# Varying an antibody Fv against a bacterial HTH cro/C1-type domain-containing protein

Target sequence: MITELNNKQQSKADKELAAYRLRQARIDAGYPTANHASVSFGWSIKTYLQHEEAKRPFNAETALKYSKAFKVSSVWLLGGNADV

Starting Fv, numbered sequentially along each chain: VH: QVQLPESGPRLVKPSETLSLTCSVSGESVSNTESRWTWIRQHPGKGLEWIGNIAYDEHTNYSPSLKTRLTISIDTSKNQFYLRLNSATAADTAVYYCAREAVEVSESGVWTLVMDVWGQGTTVTVSS VL: DIVMTQSPLSLPVTPGEPASISCRSSQSFDDDDDGTDLDWYLQKPGQSPQLLIYLESNRFSGVPDRFSGSGSGTYFTLKISRVEAEDVGVYYCMQSEDPTRTFGQGTKVEIK

Predicted starting complex, target first:
């Protein structure tokens, strides 16, 4: 019970940090809107918006895809301390 | 109204480059809400997605064709192109171009769909 | 590469009766309330393909309400509640979750 609650709180914080970093990486890479980025790379617009709005977490494989597109560290996107 | 006629040679010799043009009217190929797509259909077979290109020239290619495939865009002519090197008889097909455009559902969910298609052009690869 | 497998490949139907076509993906798409990036296209005889359904269950503009889509995970279904003569043709599912789109092999619907 307590462990499950703590995991949910940590998971929510991780998802919100990843979404924030994803949005910043997109803007810094020169895509002024989520549609510009997702159309540019052919990504699912629905899924990308869910990730950027913290409605859905993204895994390491997806973080790698975004990291290549936006020229940032995938570990950093997921909330790590790696260099951008 | 958006239209996407395909054009190019109907007969291509083996080992030569298959080259097609899609001429876009009713919309700019530089529209930031569109990708421009090539699809083909072999005789008696189903649809095969080839690849597409975005307004900023980012491409996605079918893995099976990637090594021979180039898709490009010319904003001054409002056209996009398919080039498939080293053609073989297996490349004989009807080729379609299509617009992949932003669509929003009634519930406000955003997606990309192929909502406008060309008429198709038949290309035969033969000696 | 995500493989889309349709069943049946040939579907003879009687006008006025229902029809059902299935599509299975080689990879699971995440379940969510917004729908899956799975579209359905129809190619009528002698015509270019046309969009029917997008995001799994959303009818495109002008598509009759006898067409409906559903599914989740790896399994998706297109249903026609009452087949009409103009519904003959080849139906394709397509996934658009991956930047490299892939079609199913098609289901030919014809009047028996």
């Amino acid at each position: 019970m307590i462990t499950e609650l703590n995991n949910k709180q940590q998971s929510k914080a991780d998802k919100e940090l990843a979404a924030y970093r994803l949005r910043q990486a997109r803007i810094d890479a020169g895509y002024p809107t989520a549609n510009h980025a997702s159309v540019s790379f052919g990504w699912s617009i629905k899924t990308y918006l869910q990730h950027e709005e913290a409605k859905r977490p993204f895994n390491a494989e997806t973080a790698l895809k975004y990291s290549k597109a936006f020229k940032v560290s995938s570990v950093w996107l997921l909330g790590g301390n790696a260099d951008v | 109204q958006v239209q996407l006629p395909e054009s190019g040679p109907r007969l291509v010799k083996p080992s030569e480059t298959l080259s097609l043009t899609c001429s876009v009217s009713g919309e700019s190929v530089s529209n930031t809400e569109s990708r421009w797509t090539w699809i083909r259909q072999h005789p008696g077979k189903g649809l095969e997605w080839i690849g597409n290109i975005a307004y900023d020239e980012h491409t996605n290619y079918s893995p099976s064709l990637k090594t021979r495939l180039t898709i490009s865009i010319d904003t001054s002519k409002n056209q996009f192109y398919l080039r498939l090197n080293s053609a073989t008889a297996a490349d004989t097909a009807v080729y379609y171009c299509a617009r992949e455009a932003v669509e929003v559902s009634e519930s406000g969910v955003w997606t990309l769909v192929m909502d406008v298609w060309g008429q198709g052009t038949t290309v035969t690869v033969s000696s | 590469d995500i493989v889309m497998t349709q069943s049946p490949l040939s579907l003879p139907v009687t006008p006025g009766e229902p029809a059902s076509i299935s599509c299975r993906s080689s990879q699971s798409f995440d379940d969510d309330d917004d729908g899956t990036d799975l579209d359905w296209y129809l190619q009528k005889p002698g015509q270019s393909p046309q969009l029917l359904i997008y995001l799994e269950s959303n009818r495109f503009s002008g598509v009759p309400d006898r067409f409906s889509g559903s599914g989740s995970g790896t399994y998706f279904t297109l249903k026609i509640s009452r087949v009409e003569a103009e519904d003959v043709g080849v139906y394709y599912c397509m996934q658009s979750e991956d930047p490299t789109r892939t079609f199913g092999q098609g289901t030919k619907v014809e009047i028996k």

All structures and binding outcomes here are computed, not measured.

## Variant 1

The replacements are heavy p.Thr32Ile and p.Asn60Tyr, and light p.Asp37Asn. Heavy Thr32 (CDR-H1) rests against target His36, and heavy Asn60 (CDR-H2) hydrogen-bonds to the target Phe41 backbone. Light Asp37 (CDR-L1) hydrogen-bonds to target Ser44 and forms a salt bridge with Lys46.

Modelled binding drops sharply from the starting level. No reliable pose emerges; removing the charge or crowding the backbone bond could be responsible.

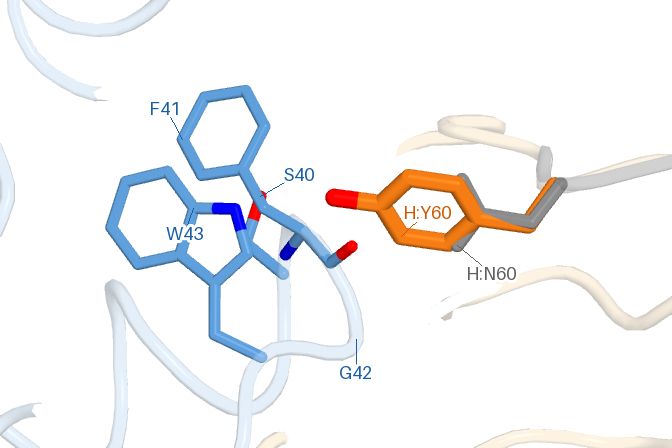
Heavy p.Asn60Tyr, overlaid on the earlier pose near target Phe41 and Gly42, with the old side chain gray, the new orange and the target blue. Only one of the repeated predictions is pictured each time, with dashes for its possible hydrogen bonds; only those that persist from model to model count as bonds in the text.

## Variant 2

Heavy p.Arg35His, p.Ala54Val and p.Asn60Asp come together. Arg35 (CDR-H1) hydrogen-bonds to the backbone of target Val39 and Ser40, Ala54 (CDR-H2) touches Ser40, and Asn60 bonds to Phe41.

In simulations, this variant binds far less favorably than the best design so far. Its placement is uncertain. Aspartate lacks asparagine's side-chain hydrogen-bond donor, one possible cause.

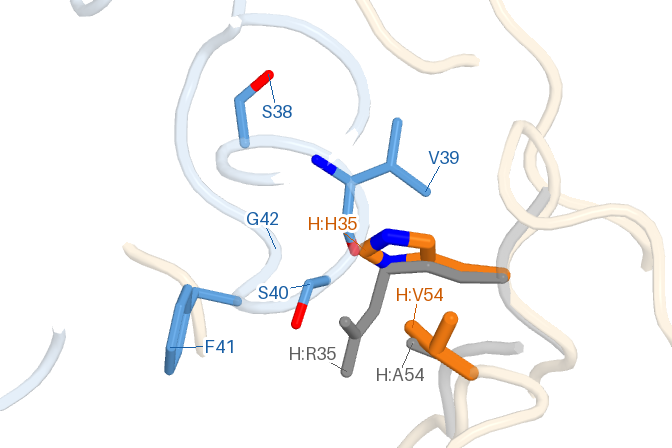
Heavy p.Arg35His and p.Ala54Val, overlaid on the earlier pose near target Val39 and Ser40.

## Variant 3

This variant combines heavy p.Asp56His and p.Trp110Tyr with light p.Pro99Thr. Heavy Asp56 (CDR-H2) hydrogen-bonds to target Ser40, heavy Trp110 (CDR-H3) covers target Asn35, Ile45 and Leu49, and light Pro99 (CDR-L3) meets target Gly42.

Predicted affinity increases, and all three replacements carry forward. His56 lies against target Ser40 without the bond, Tyr110 gives up Leu49, and Thr99 reaches Trp43. Heavy Leu112 gains target Val39 while heavy Tyr55 loses its contacts. This mixed exchange does not readily explain the gain.

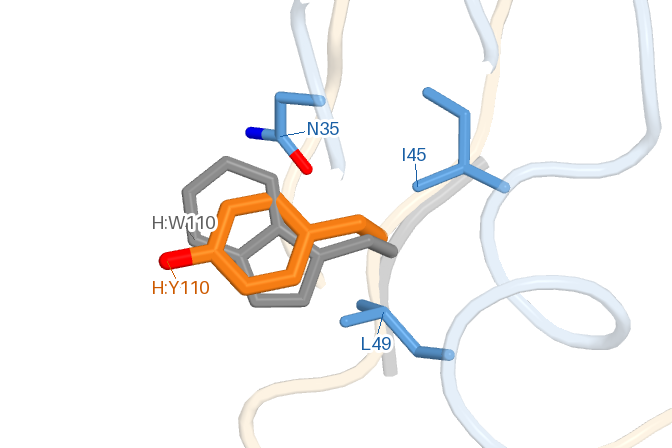
Heavy p.Trp110Tyr beside target Asn35, Ile45 and Leu49.

## Variant 4

The light chain receives p.Asp34Gln, p.Thr99Tyr and p.Arg101Lys. Asp34 (CDR-L1) touches target Lys46 and hydrogen-bonds to Gln50. In CDR-L3, Thr99 meets target Trp43 and Arg101 bonds to the Gly42 backbone.

Predicted affinity goes down. Gln34 preserves its contacts, but Tyr99 only grazes target Gly42 and Lys101 disengages. Lysine may not reproduce arginine's reach and bonding geometry.

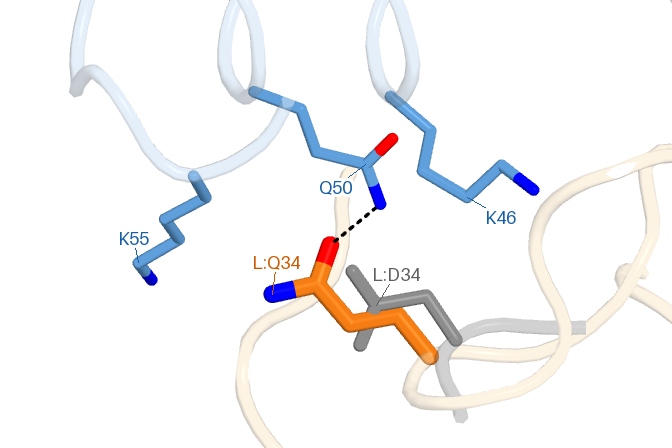
Light p.Asp34Gln near target Lys46 and Gln50.

## Variant 5

Heavy p.Glu33Leu and p.Ala101Ser join light p.Thr36Ser. Heavy Glu33 (CDR-H1) brushes target Asn35 and Val39, heavy Ala101 (CDR-H3) makes no lasting contact, and light Thr36 (CDR-L1) grazes target Lys46.

Per the model, the set probably enhances recognition, and it becomes the best design so far. Leu33 settles against target Asn35 and neither serine adds contact, while heavy Tyr110 loses its backbone bond to target Lys46. An uncharged side chain at heavy 33 may be easier to bury.

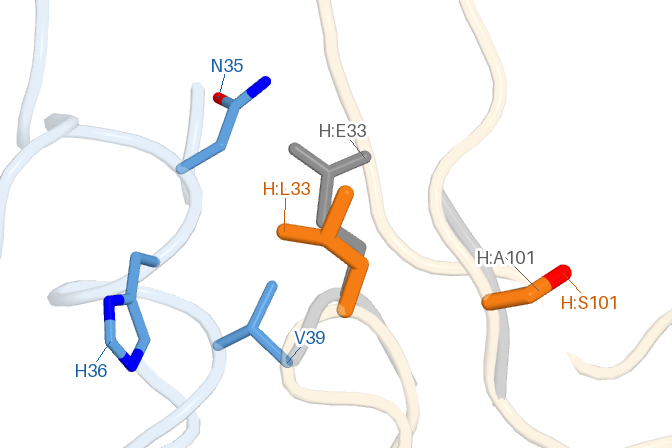
Heavy p.Glu33Leu and p.Ala101Ser, with target Asn35, His36 and Val39.

## Variant 6

Next come heavy p.Leu33Thr and light p.Ser36Ala and p.Asp98Thr. Heavy Leu33 contacts target Asn35, while light Ser36 and Asp98 (CDR-L3) skim target Lys46 and Gly42, respectively.

Computed affinity is roughly maintained, and the set is not adopted. Thr33 loses target Asn35, but heavy Tyr110 regains its backbone bond, perhaps compensating.

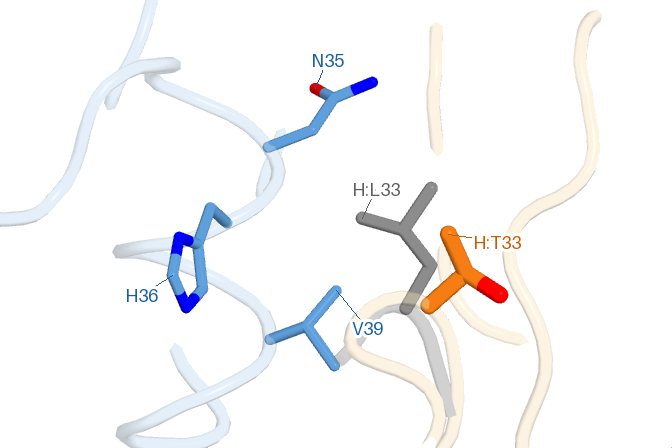
Heavy p.Leu33Thr near target Asn35 and Val39.

## Variant 7

Heavy p.Ala54Gly accompanies light p.Ser36Thr and p.Asp37Leu. Heavy Ala54 brushes target Val39 and Ser40. Light Ser36 grazes target Lys46, and light Asp37 bonds to both Ser44 and Lys46.

Binding falls steeply, per the model. None of the new residues holds a contact, and heavy His56 leaves target Ser40. Leucine's side chain offers neither charge nor hydrogen bonding, making light 37 the likeliest cause.

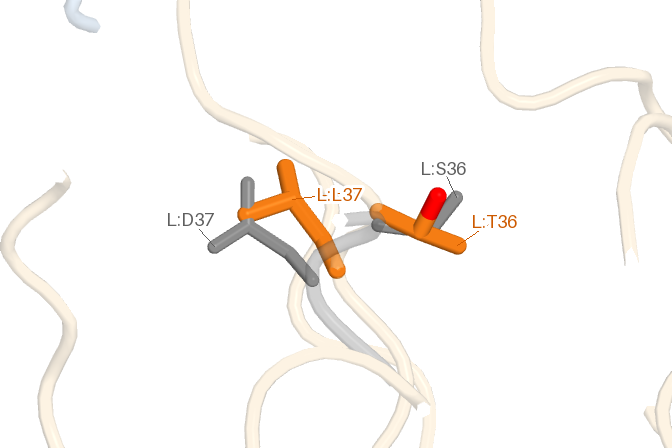
Light p.Asp37Leu and p.Ser36Thr, with the earlier binder overlaid on the new pose and no target residue close enough to draw.

## Variant 8

The heavy chain takes p.Arg35Leu, p.Glu100Ala and p.Glu103Ser. Arg35 bonds to the backbone of target Val39 and Ser40; neither CDR-H3 glutamate steadily touches the target.

The simulated complex is more favorable than with the best design so far, and the set carries forward. Leu35 only skims target Val39 and Gly42, and heavy Tyr110 and light Thr99 lose some packing. However, heavy Tyr55 now engages target His36, and heavy His56 packs against and hydrogen-bonds to target Tyr31. Removing the long arginine may let CDR-H2 settle differently.

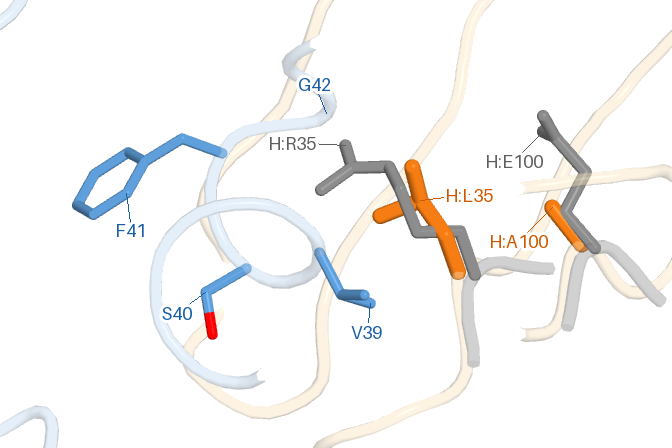
Heavy p.Arg35Leu and p.Glu100Ala, with target Val39, Ser40 and Gly42.

## Variant 9

Heavy p.Leu35Val and p.Val109Thr join light p.Ser36Asp. Heavy Leu35 skims target Val39 and Gly42. Heavy Val109 (CDR-H3) lies against target Lys46, which light Ser36 grazes.

Expected affinity decreases greatly. Yet Val35 packs against target Val39, Thr109 retains Lys46, and light Glu97 gains a salt bridge with target Arg56. The contacts leave the decline unexplained.

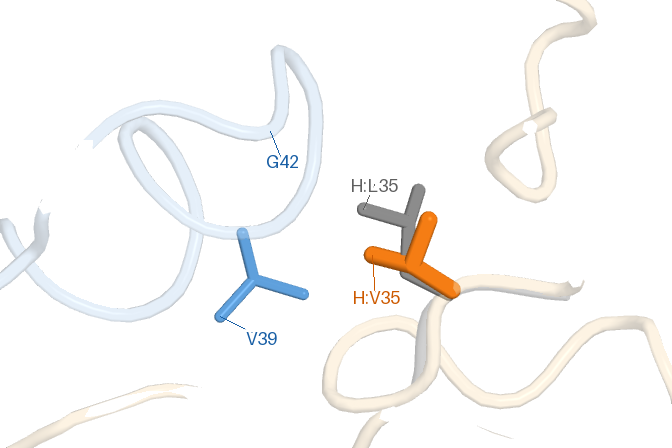
Heavy p.Leu35Val near target Val39 and Gly42.

## Variant 10

The replacements are heavy p.Thr32Ala, p.Tyr55Asn and p.Leu112Phe. Thr32 and Tyr55 (CDR-H2) both touch target His36, the tyrosine also hydrogen-bonding to it. Leu112 (CDR-H3) meets target Val39.

Predicted affinity goes far down. Phe112 spreads across target Ser38, Val39 and Ile45, but Ala32 recedes, Asn55 disengages, and heavy His56 loses target Tyr31. Extra hydrophobic contact apparently cannot offset the weakened hold around His36.

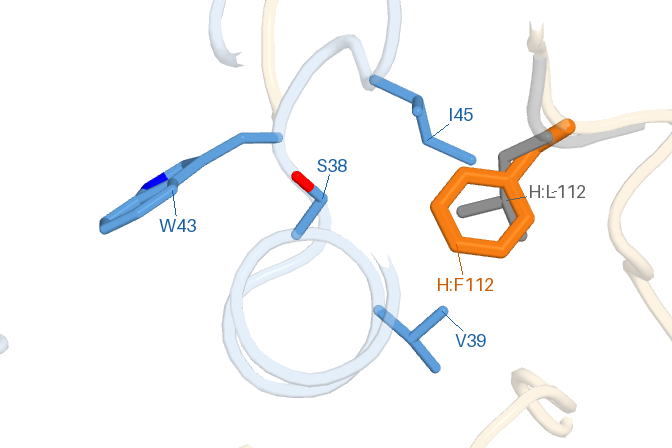
Heavy p.Leu112Phe beside target Ser38, Val39 and Ile45.

## Variant 11

Heavy p.His56Tyr and p.Thr111Ile accompany light p.Thr99Ile. Heavy His56 bonds to target Tyr31 and touches Ser40. Heavy Thr111 (CDR-H3) grazes target Ile45, and light Thr99 loosely borders target Trp43 and its neighbors.

The model suggests severely impaired recognition. Tyr56 keeps the packing, but the bond to target Tyr31 passes to heavy His58. Although Ile99 reaches target Trp43, heavy Tyr55 loses His36 and light Asp37 loses its salt bridge. The bulkier residues may shift the whole interface.

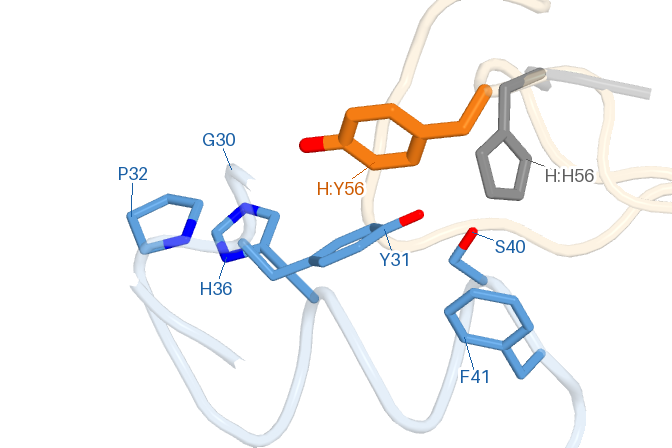
Heavy p.His56Tyr near target Tyr31, His36 and Ser40.

## Variant 12

This variant carries heavy p.Leu33Met and p.Tyr110Ser with light p.Ser36Leu. Heavy Leu33 touches target Asn35, heavy Tyr110 touches target Ile45, and light Ser36 skims target Lys46.

Modelled affinity holds near that of the best design so far, which is retained. Met33 extends to target His36, and Leu36 makes no steady contact. Ser110 still meets target Ile45, now joined by heavy Leu112, suggesting that the ring is dispensable here.

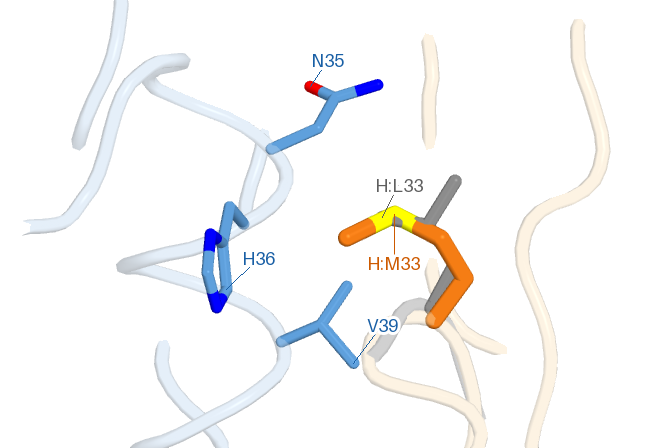
Heavy p.Leu33Met beside target Asn35 and His36.

## Variant 13

Heavy p.Leu35Phe, p.Asn60Asp and p.Tyr110Arg are combined. Leu35 skims target Val39 and Gly42, Asn60 bonds to the Phe41 backbone, and Tyr110 contacts Ile45.

Computed binding drops steeply. No dependable pose results, as with every variant replacing heavy Asn60. That implicates its backbone bond, although the position is never changed alone.

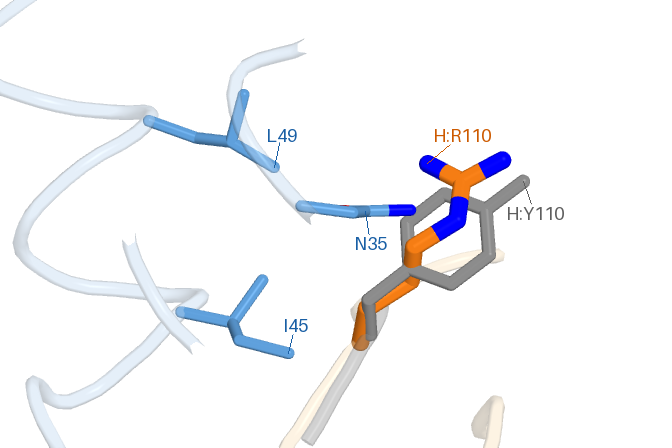
Heavy p.Tyr110Arg, with target Asn35, Ile45 and Leu49.

## Variant 14

Heavy p.Ala54Leu and p.Tyr55Thr join light p.Ser96Ile. Heavy Ala54 touches target Ser40, heavy Tyr55 bonds to target His36, and light Ser96 (CDR-L3) brushes target Ser44.

In simulations, this variant binds much less favorably than the best design so far. Leu54 adds target Val39, but Thr55 disengages, heavy Thr32 leaves His36, and heavy His56 leaves Tyr31. As in variant 10, shortening heavy 55 may loosen this region.

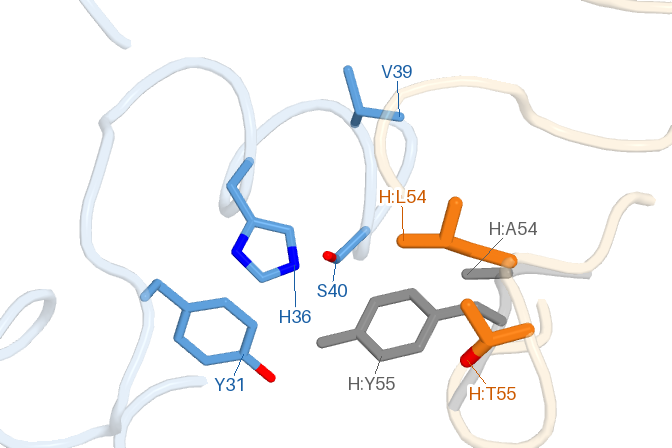
Heavy p.Ala54Leu and p.Tyr55Thr near target Tyr31, His36, Val39 and Ser40.

## Variant 15

The replacements are heavy p.Leu35Asp and p.Thr111Gly, and light p.Ser96Asn. The old residues make only glancing contacts: Leu35 with target Val39 and Gly42, Thr111 with Ile45, and Ser96 with Ser44.

Predicted affinity decreases greatly. The pose is unresolved; a charge beside hydrophobic target Val39 or a more flexible CDR-H3 could contribute.

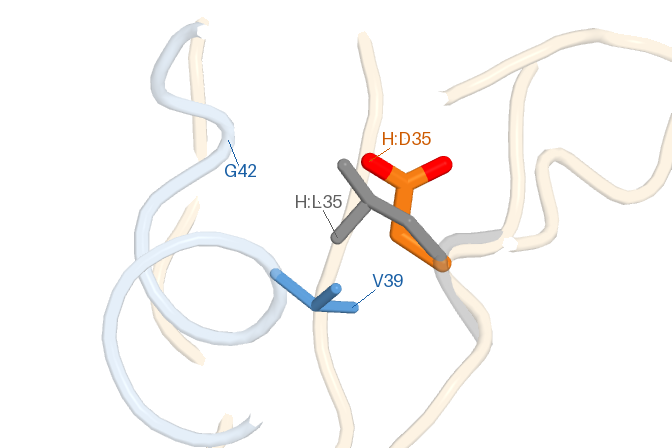
Heavy p.Leu35Asp, overlaid on the earlier pose near target Val39 and Gly42.

## What the predictions favor

Variant 8, which includes the replacements of variants 3 and 5, is best overall. It has a confidently modelled interface and is predicted to bind far better than the starting Fv.

Final sequence: VH: QVQLPESGPRLVKPSETLSLTCSVSGESVSNTLSLWTWIRQHPGKGLEWIGNIAYHEHTNYSPSLKTRLTISIDTSKNQFYLRLNSATAADTAVYYCARASVSVSESGVYTLVMDVWGQGTTVTVSS VL: DIVMTQSPLSLPVTPGEPASISCRSSQSFDDDDDGSDLDWYLQKPGQSPQLLIYLESNRFSGVPDRFSGSGSGTYFTLKISRVEAEDVGVYYCMQSEDTTRTFGQGTKVEIK

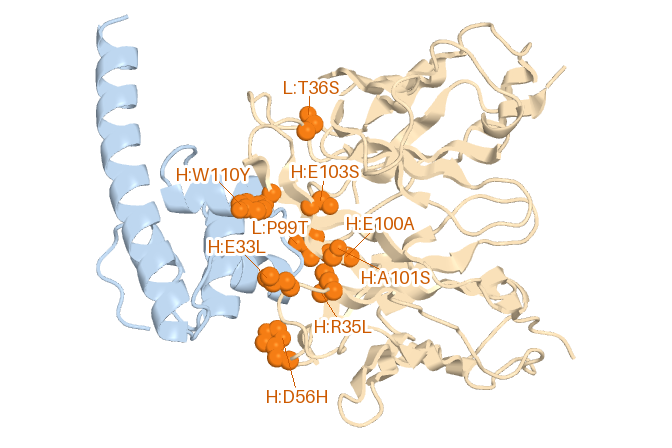
The final complex, with the target pale blue, the binder pale orange and changed side chains as orange spheres.

On the light chain, the predictions favor aspartates at 30, 32 and 37 facing the target's positive Lys46 and Arg56, with Asp37 also bonding to Ser44. Hydrogen-bond donors suit the target's exposed backbone: heavy Asn60 at Phe41 and light Arg101 at Gly42.

The helical patch around target His36 and Ser40, with the loop residue Tyr31, favors small heavy Thr32 and Ala54 beside rings that both pack and hydrogen-bond, heavy Tyr55 and His56. Hydrophobic heavy Val102, Val109 and Leu112 cover target Ile45, Lys46 and Val39, respectively. Leucine is the preferred residue tried at heavy 35, while heavy 33 and 110 tolerate some variety.

The predictions discourage replacing heavy Asn60, neutralizing light Asp37, shortening heavy Tyr55, or adding bulk at the expense of these polar contacts. Because replacements always come in groups, each preference remains an inference.